Researcher: The target, a post-transcriptional regulator from Bacilli, has this sequence: MVEERPIDEWRNKVEPVLLSKKREFEMFGYRGISCDDIWKCLKEKVWKHKRHFRLHEVVQDIFHLKIHTYMDYLSVNSLNKASKTKDDLMASIQAVMHQEKELKE

The starting minibinder is: SIEVIEELEEKLEIVEGIMYTLLQVLSAAFDYLDAAKKSGDPEGARAVFKAIRGLEKIFMKLSKIEEELEEELEEEEEEL

In silico complex, binder last:
């Protein structure tokens, strides 16, 4: 049975997938990012035009979320997260952007 | 054909069932990782972390298989 659900009904079911993405971002040096922060980013950047989702769609979108997409979301929304540990967050962003640039060379 | 559609639907049900089970296993693995960290068991935490990485890879592959099966099912249904 292929089930489509409203996105918010998936939230608790895919918590372990969100935890996986959070850990990925933490490997890039980000602290203070919660699963809810990642969820909000996906809803605003990825899922704004669709109301019902299947499990594999939600899982794939979470896994495909890139750090630069999340950082673009933060810069557009000027979020409390950045102001909470602003210096650490800005340093981490700059380090990630620098490392990504060197890898492409 | 109706027979191909039924076969694809059966495969989709199997893949989705596995993915639901995998969500439960992954959730339990993260719970165990947290418990291992709190009890000071770094060897156990590292083992579970490695298992979590493997489970994530399998989850990604299954989600791609389900996507491909859904595309095939939609194509078959449109030909009816």
């Amino acid at each position: 049975m292929v089930e489509e659900r409203p996105i918010d009904e998936w939230r608790n079911k895919v918590e372990p997938v969100l935890l996986s993405k959070k850990r990925e971002f933490e490997m890039f040096g980000y602290r203070g990012i919660s699963c809810d922060d990642i969820w909000k980013c996906l809803k605003e950047k990825v899922w704004k035009h669709k109301r019902h989702f299947r499990l594999h769609e939600v899982v794939q979108d979470i896994f495909h979320l890139k750090i630069h997409t999340y950082m673009d979301y933060l810069s557009v929304n000027s979020l409390n997260k950045a102001s909470k540990t602003k210096d650490d967050l800005m340093a981490s962003i700059q380090a990630v952007m620098h490392q990504e640039k060197e890898l492409k060379e | 054909s109706i027979e191909v559609i039924e076969e694809l639907e059966e495969k989709l049900e199997i893949v989705e069932g596995i993915m639901y089970t995998l969500l439960q296993v992954l959730s339990a693995a993260f719970d165990y990782l947290d418990a291992a960290k709190k009890s000071g068991d770094p060897e156990g935490a590292r083992a579970v972390f490695k298992a979590i990485r493997g489970l994530e890879k399998i989850f990604m592959k299954l989600s791609k298989i389900e996507e491909e099966l859904e595309e095939e099912l939609e194509e078959e249904e449109e030909e009816l």

Where do they meet?

Modeller: The binder's first helix lies along target Pro16, Leu19, Ser20 and Leu55. Its second runs from target Arg23 past Phe63 and Gln60 to His56 and Arg54. All structures and binding effects here are computed, with none measured by assay.

Researcher: What does the binder swap F30H do?

Modeller: The modelled interface improves greatly, making this mutant the running best. Phenylalanine rests against target Pro16, Leu19 and Ser20. Histidine keeps those contacts and adds hydrogen bonds to Ser20, Arg23 and the Pro16 backbone, so a polar ring seems to suit this partly polar patch.

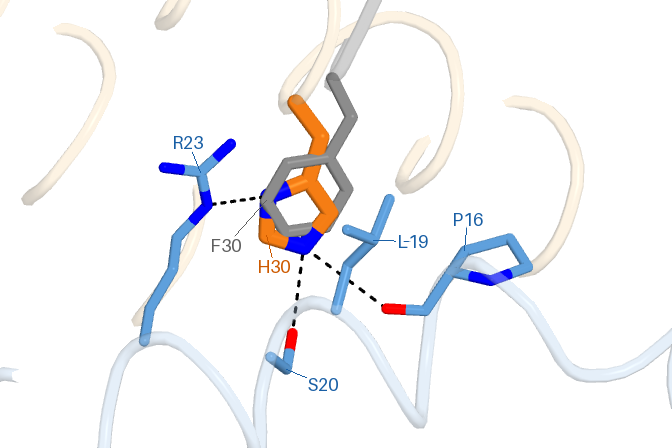
F30H beside target Pro16, Leu19, Ser20 and Arg23, with the old side chain gray, the new one orange and target residues blue. Only one of the repeated predictions is pictured each time, with dashes for its possible hydrogen bonds; the text counts only contacts that most of the models share.

Researcher: And S27W, H30Y, E70T and E74Y together?

Modeller: The predicted effect is strongly negative, with no reliable binding position. The swaps put a bulky ring beside target Pro16, replace binder His30, and remove binder Glu70's salt bridge to target Arg54. Their effects cannot be separated.

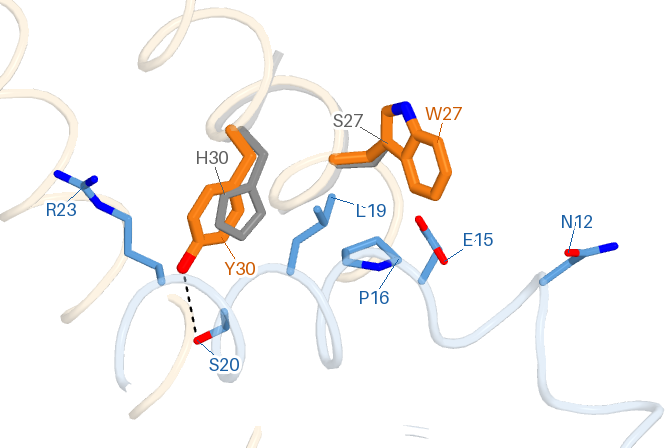
H30Y and S27W near target Pro16, Leu19, Ser20 and Arg23.

Researcher: What about L23A?

Modeller: This is expected to be a much weaker binder, and its placement is uncertain. Binder Leu23, in the first helix, touches target Leu55. Alanine is probably too short to maintain that hydrophobic contact.

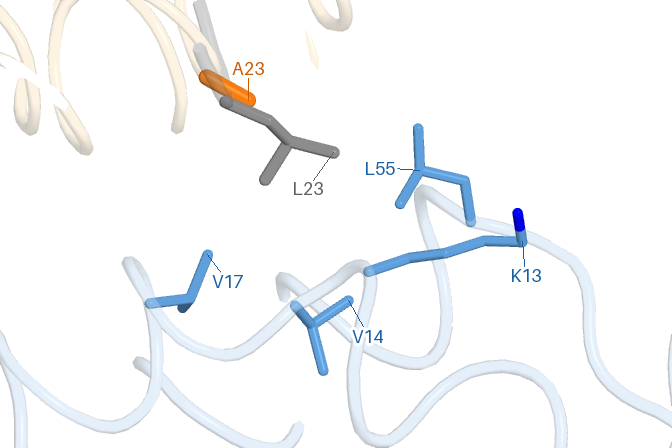
L23A overlaid on the earlier pose, near target Val17 and Leu55.

Researcher: How do L23I, F59Y, E67A and E70D fare as a set?

Modeller: The modelled interface deteriorates sharply, leaving no dependable arrangement. Tyrosine adds a hydroxyl where binder Phe59 meets hydrophobic target Val17, Val59 and Phe63. The other swaps alter side chains facing target Leu55, Gln60 and Arg54, so no single one can be blamed.

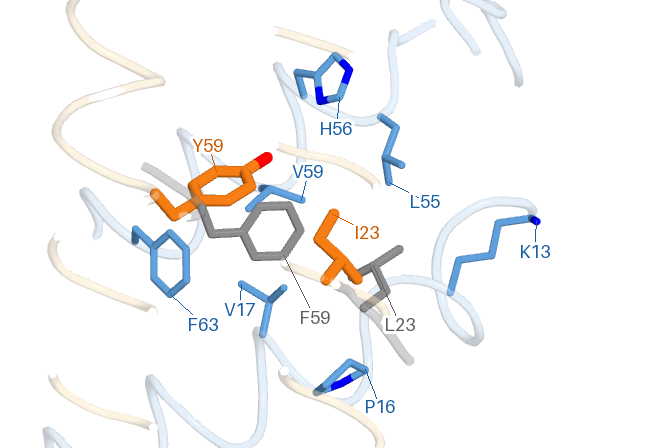
L23I and F59Y among target Val17, Leu55, Val59 and Phe63.

Researcher: And H30Y alone?

Modeller: Its predicted effect is strongly negative, and the binder no longer docks convincingly. Tyrosine probably cannot reproduce histidine's hydrogen bonds to target Pro16, Ser20 and Arg23. Since the starting phenylalanine does dock, the extra reach of the hydroxyl may also matter.

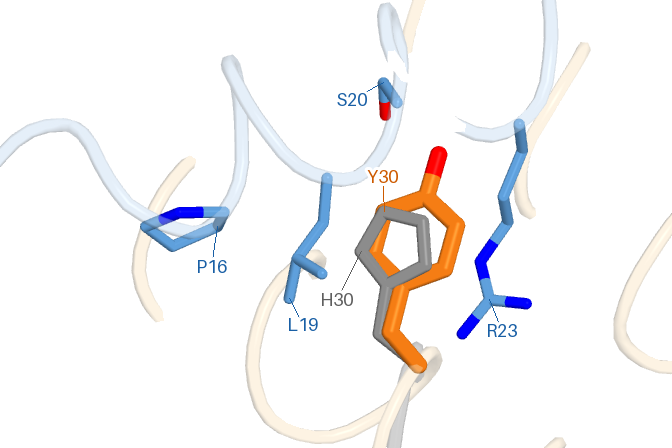
H30Y overlaid on the earlier pose, beside target Pro16, Leu19, Ser20 and Arg23.

Researcher: What happens with L23F?

Modeller: A much weaker binder is expected, with no trustworthy pose. Phenylalanine is hydrophobic like leucine, but its broad, rigid ring may not fit the space beside target Leu55.

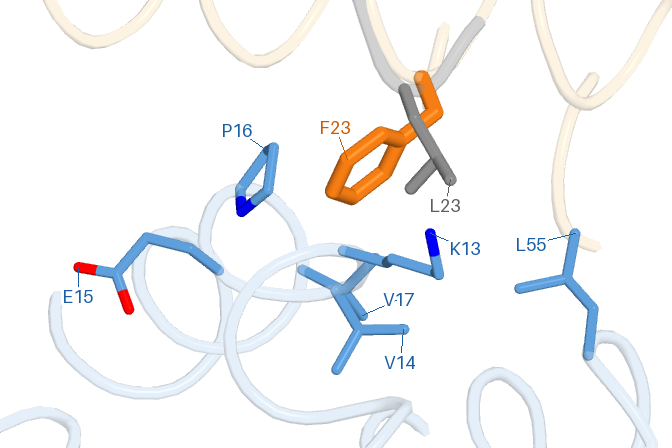
L23F overlaid on the earlier pose, near target Pro16, Val17 and Leu55.

Researcher: What does E67P do in the second helix?

Modeller: The predicted effect is about neutral, so the running best stands. Proline still touches target His56 but lacks glutamate's hydrogen bond to target Gln60, suggesting that bond is dispensable. Contacts with target Val2, Trp10 and Arg54 also drop away elsewhere. Proline usually strains helices, and the contacts don't explain its tolerance here.

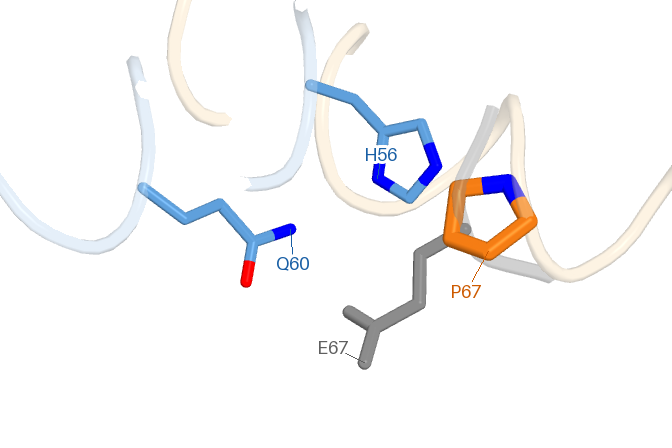
E67P beside target His56 and Gln60.

Researcher: And S63H, a turn earlier?

Modeller: The modelled interface deteriorates severely, and the pose becomes unreliable. Binder Ser63 nestles against target His56 and Gln60, with a backbone hydrogen bond to the latter. A ring probably needs more room than this close approach allows.

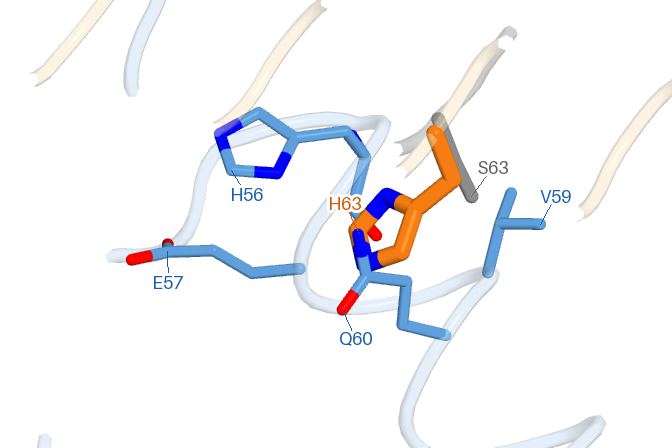
S63H overlaid on the earlier pose, near target His56, Val59 and Gln60.

Researcher: How does L23H turn out?

Modeller: It is expected to be a far weaker binder, again without a settled position. Histidine brings a polar ring to where leucine meets target Leu55. Taken with alanine and phenylalanine, this suggests a need for a medium-sized aliphatic side chain.

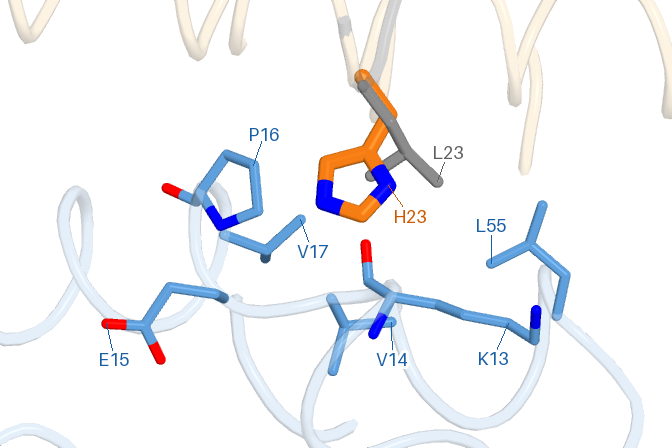
L23H overlaid on the earlier pose, near target Pro16, Val17 and Leu55.

Researcher: What about L26G, E67Y, E70R and E74Q?

Modeller: Together their predicted effect is heavily negative, and docking is uncertain. Glycine removes the side chain covering target Pro16 and may loosen the helix, while binder Arg70 puts positive charge where glutamate pairs with target Arg54. Both are plausible causes, but neither is isolated.

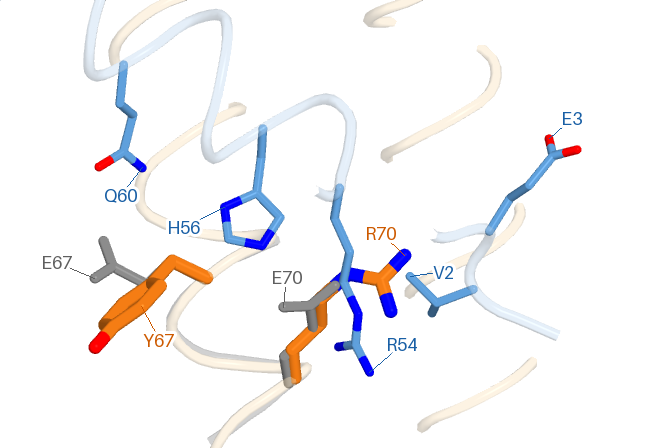
E70R and E67Y overlaid on the earlier pose, near target Arg54, His56 and Gln60.

Researcher: And M60A?

Modeller: The modelled interface deteriorates greatly. Binder Met60 reaches from the second helix to target Phe63 and His64, whereas alanine touches only Phe63. The likely cost is lost hydrophobic cover over that patch.

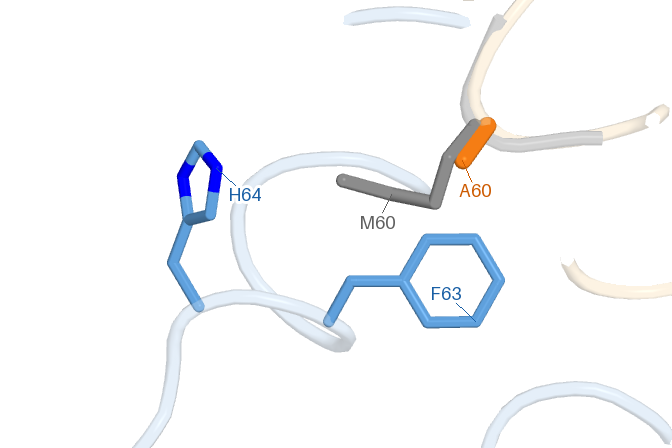
M60A beside target Phe63 and His64.

Researcher: What does F49Y change?

Modeller: Predicted binding is essentially unchanged, and the swap is not kept. Either ring lies against target Met27, so the hydroxyl appears to add little. Elsewhere, binder Ser63 gains a hydrogen bond to target Gln60 without evident benefit.

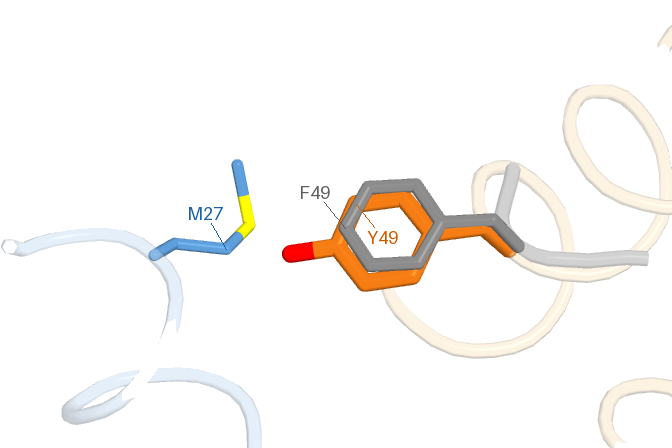
F49Y beside target Met27.

Researcher: And S63N?

Modeller: This mutant is expected to be a weaker binder. Asparagine touches target Val59 in place of serine's partners, His56 and Gln60. Binder Phe59 also loses target Val17, and binder Glu67 its hydrogen bond to Gln60. As with histidine, extra bulk seems to disturb a snug fit.

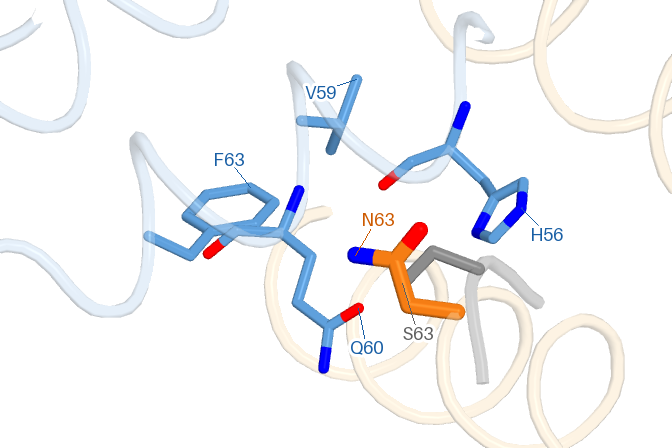
S63N among target His56, Val59, Gln60 and Phe63.

Researcher: How about L26H?

Modeller: The predicted effect is strongly negative, with no credible docked structure. Binder Leu26 covers the nonpolar ring of target Pro16, for which a polar histidine is probably a poor partner.

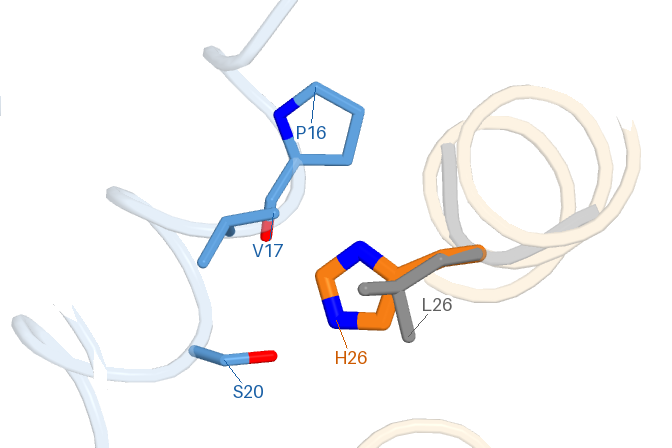
L26H overlaid on the earlier pose, near target Pro16, Val17 and Ser20.

Researcher: What does L12E do?

Modeller: The modelled interface improves, and this becomes the running best. Binder Leu12, in the first helix, touches target Val2; glutamate instead forms a salt bridge with target Arg54. Binder Glu66 also pairs with Arg54, and binder Met19 reaches target Val59. The charge pairing seems to outweigh some lost contact with target His56 and binder Glu70's new proximity to target Glu57.

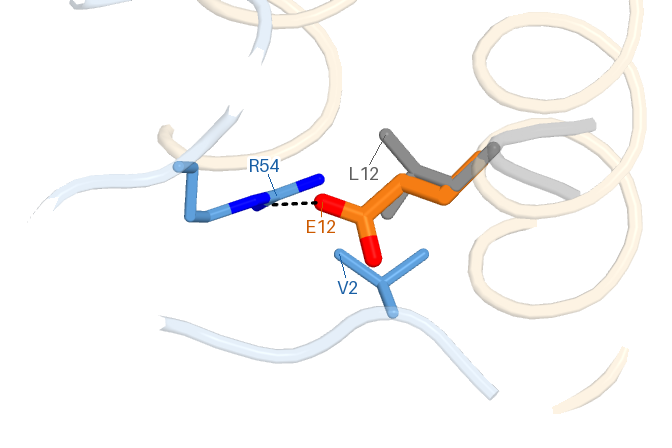
L12E near target Val2 and Arg54.

Researcher: And E12D, E16K, Y20P and K37E on top of that?

Modeller: A much weaker binder is expected. Binder Asp12 loses the salt bridge to target Arg54, Lys16 only grazes target Val2, and Pro20 gives up tyrosine's contacts with target Trp10 and Leu55, perhaps bending the helix too. Binder Glu37 removes a like-charge pairing with target Arg23 but hardly reaches it. The individual effects remain unknown.

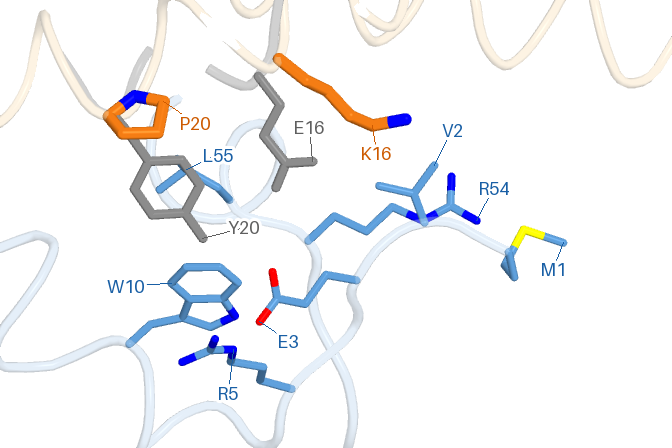
E16K and Y20P near target Val2, Trp10, Arg54 and Leu55.

Researcher: What about M19L, L23I, F59M and E67T?

Modeller: The predicted effect is positive, and all four enter the running best. Binder Ile23 keeps target Leu55 and adds Pro16, while binder Thr67 hydrogen-bonds to target Gln60, which glutamate by now only brushes. Binder Leu19 retains target Leu55 and His56, and binder Met59 retains target Phe63, though both lose target Val59 and the latter also Val17. No swap earns the credit alone, but isoleucine, also in an earlier unfavorable set, evidently can fit at position 23.

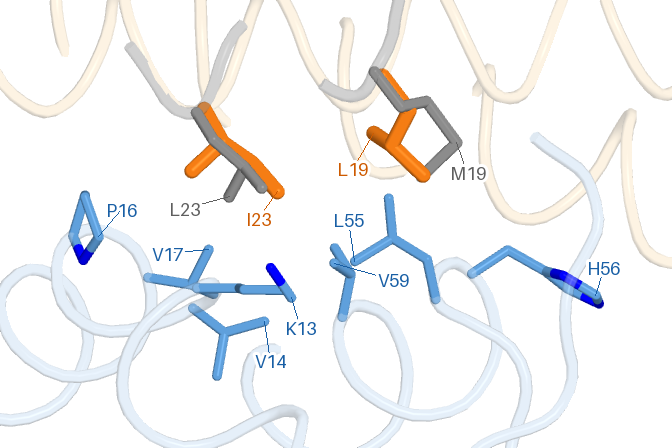
L23I and M19L near target Pro16, Leu55, His56 and Val59.

Researcher: And M60L?

Modeller: The modelled interface holds about level, so methionine stays. It now touches only target Phe63, while leucine also reaches target Gln60 and His64. Unlike alanine, either seems to supply enough hydrophobic bulk.

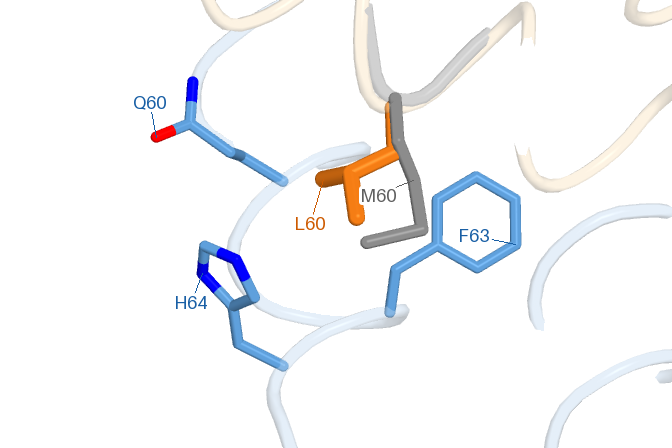
M60L beside target Gln60, Phe63 and His64.

Researcher: Which design is best overall?

Modeller: The one carrying L12E, M19L, L23I, F30H, F59M and E67T. It has a confidently modelled interface and is expected to be a much stronger binder than the start.

Its sequence is: SIEVIEELEEKEEIVEGILYTLIQVLSAAHDYLDAAKKSGDPEGARAVFKAIRGLEKIMMKLSKIETELEEELEEEEEEL

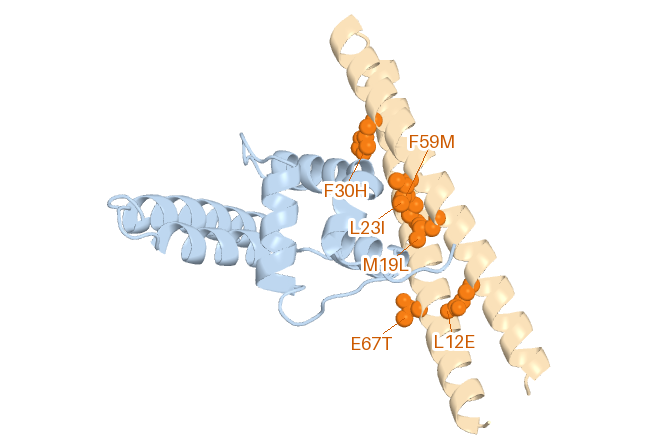
The final complex, with the target pale blue, the binder pale orange and side chains that differ from the start as orange spheres.

Researcher: What does this target want from a binder?

Modeller: The predictions favor a closely fitted hydrophobic middle with polar partners at either end. In the middle, that means leucine or isoleucine at binder position 23 against target Leu55, leucine at 26 over target Pro16, and methionine or leucine at 60 against target Phe63. Binder position 63 does best with a small serine beside target His56 and Gln60.

At one end, they favor histidine at binder position 30, hydrogen-bonding to target Ser20, Arg23 and the Pro16 backbone. At the other, they favor glutamate at binder position 12, joining those at 16, 66 and 70 around target Arg54. Binder positions 49 and 67 appear more forgiving.

The choices to avoid in the binder, by these predictions, are alanine at 23 or 60, aromatic rings at 23, histidine at 26, tyrosine at 30 and extra bulk at 63.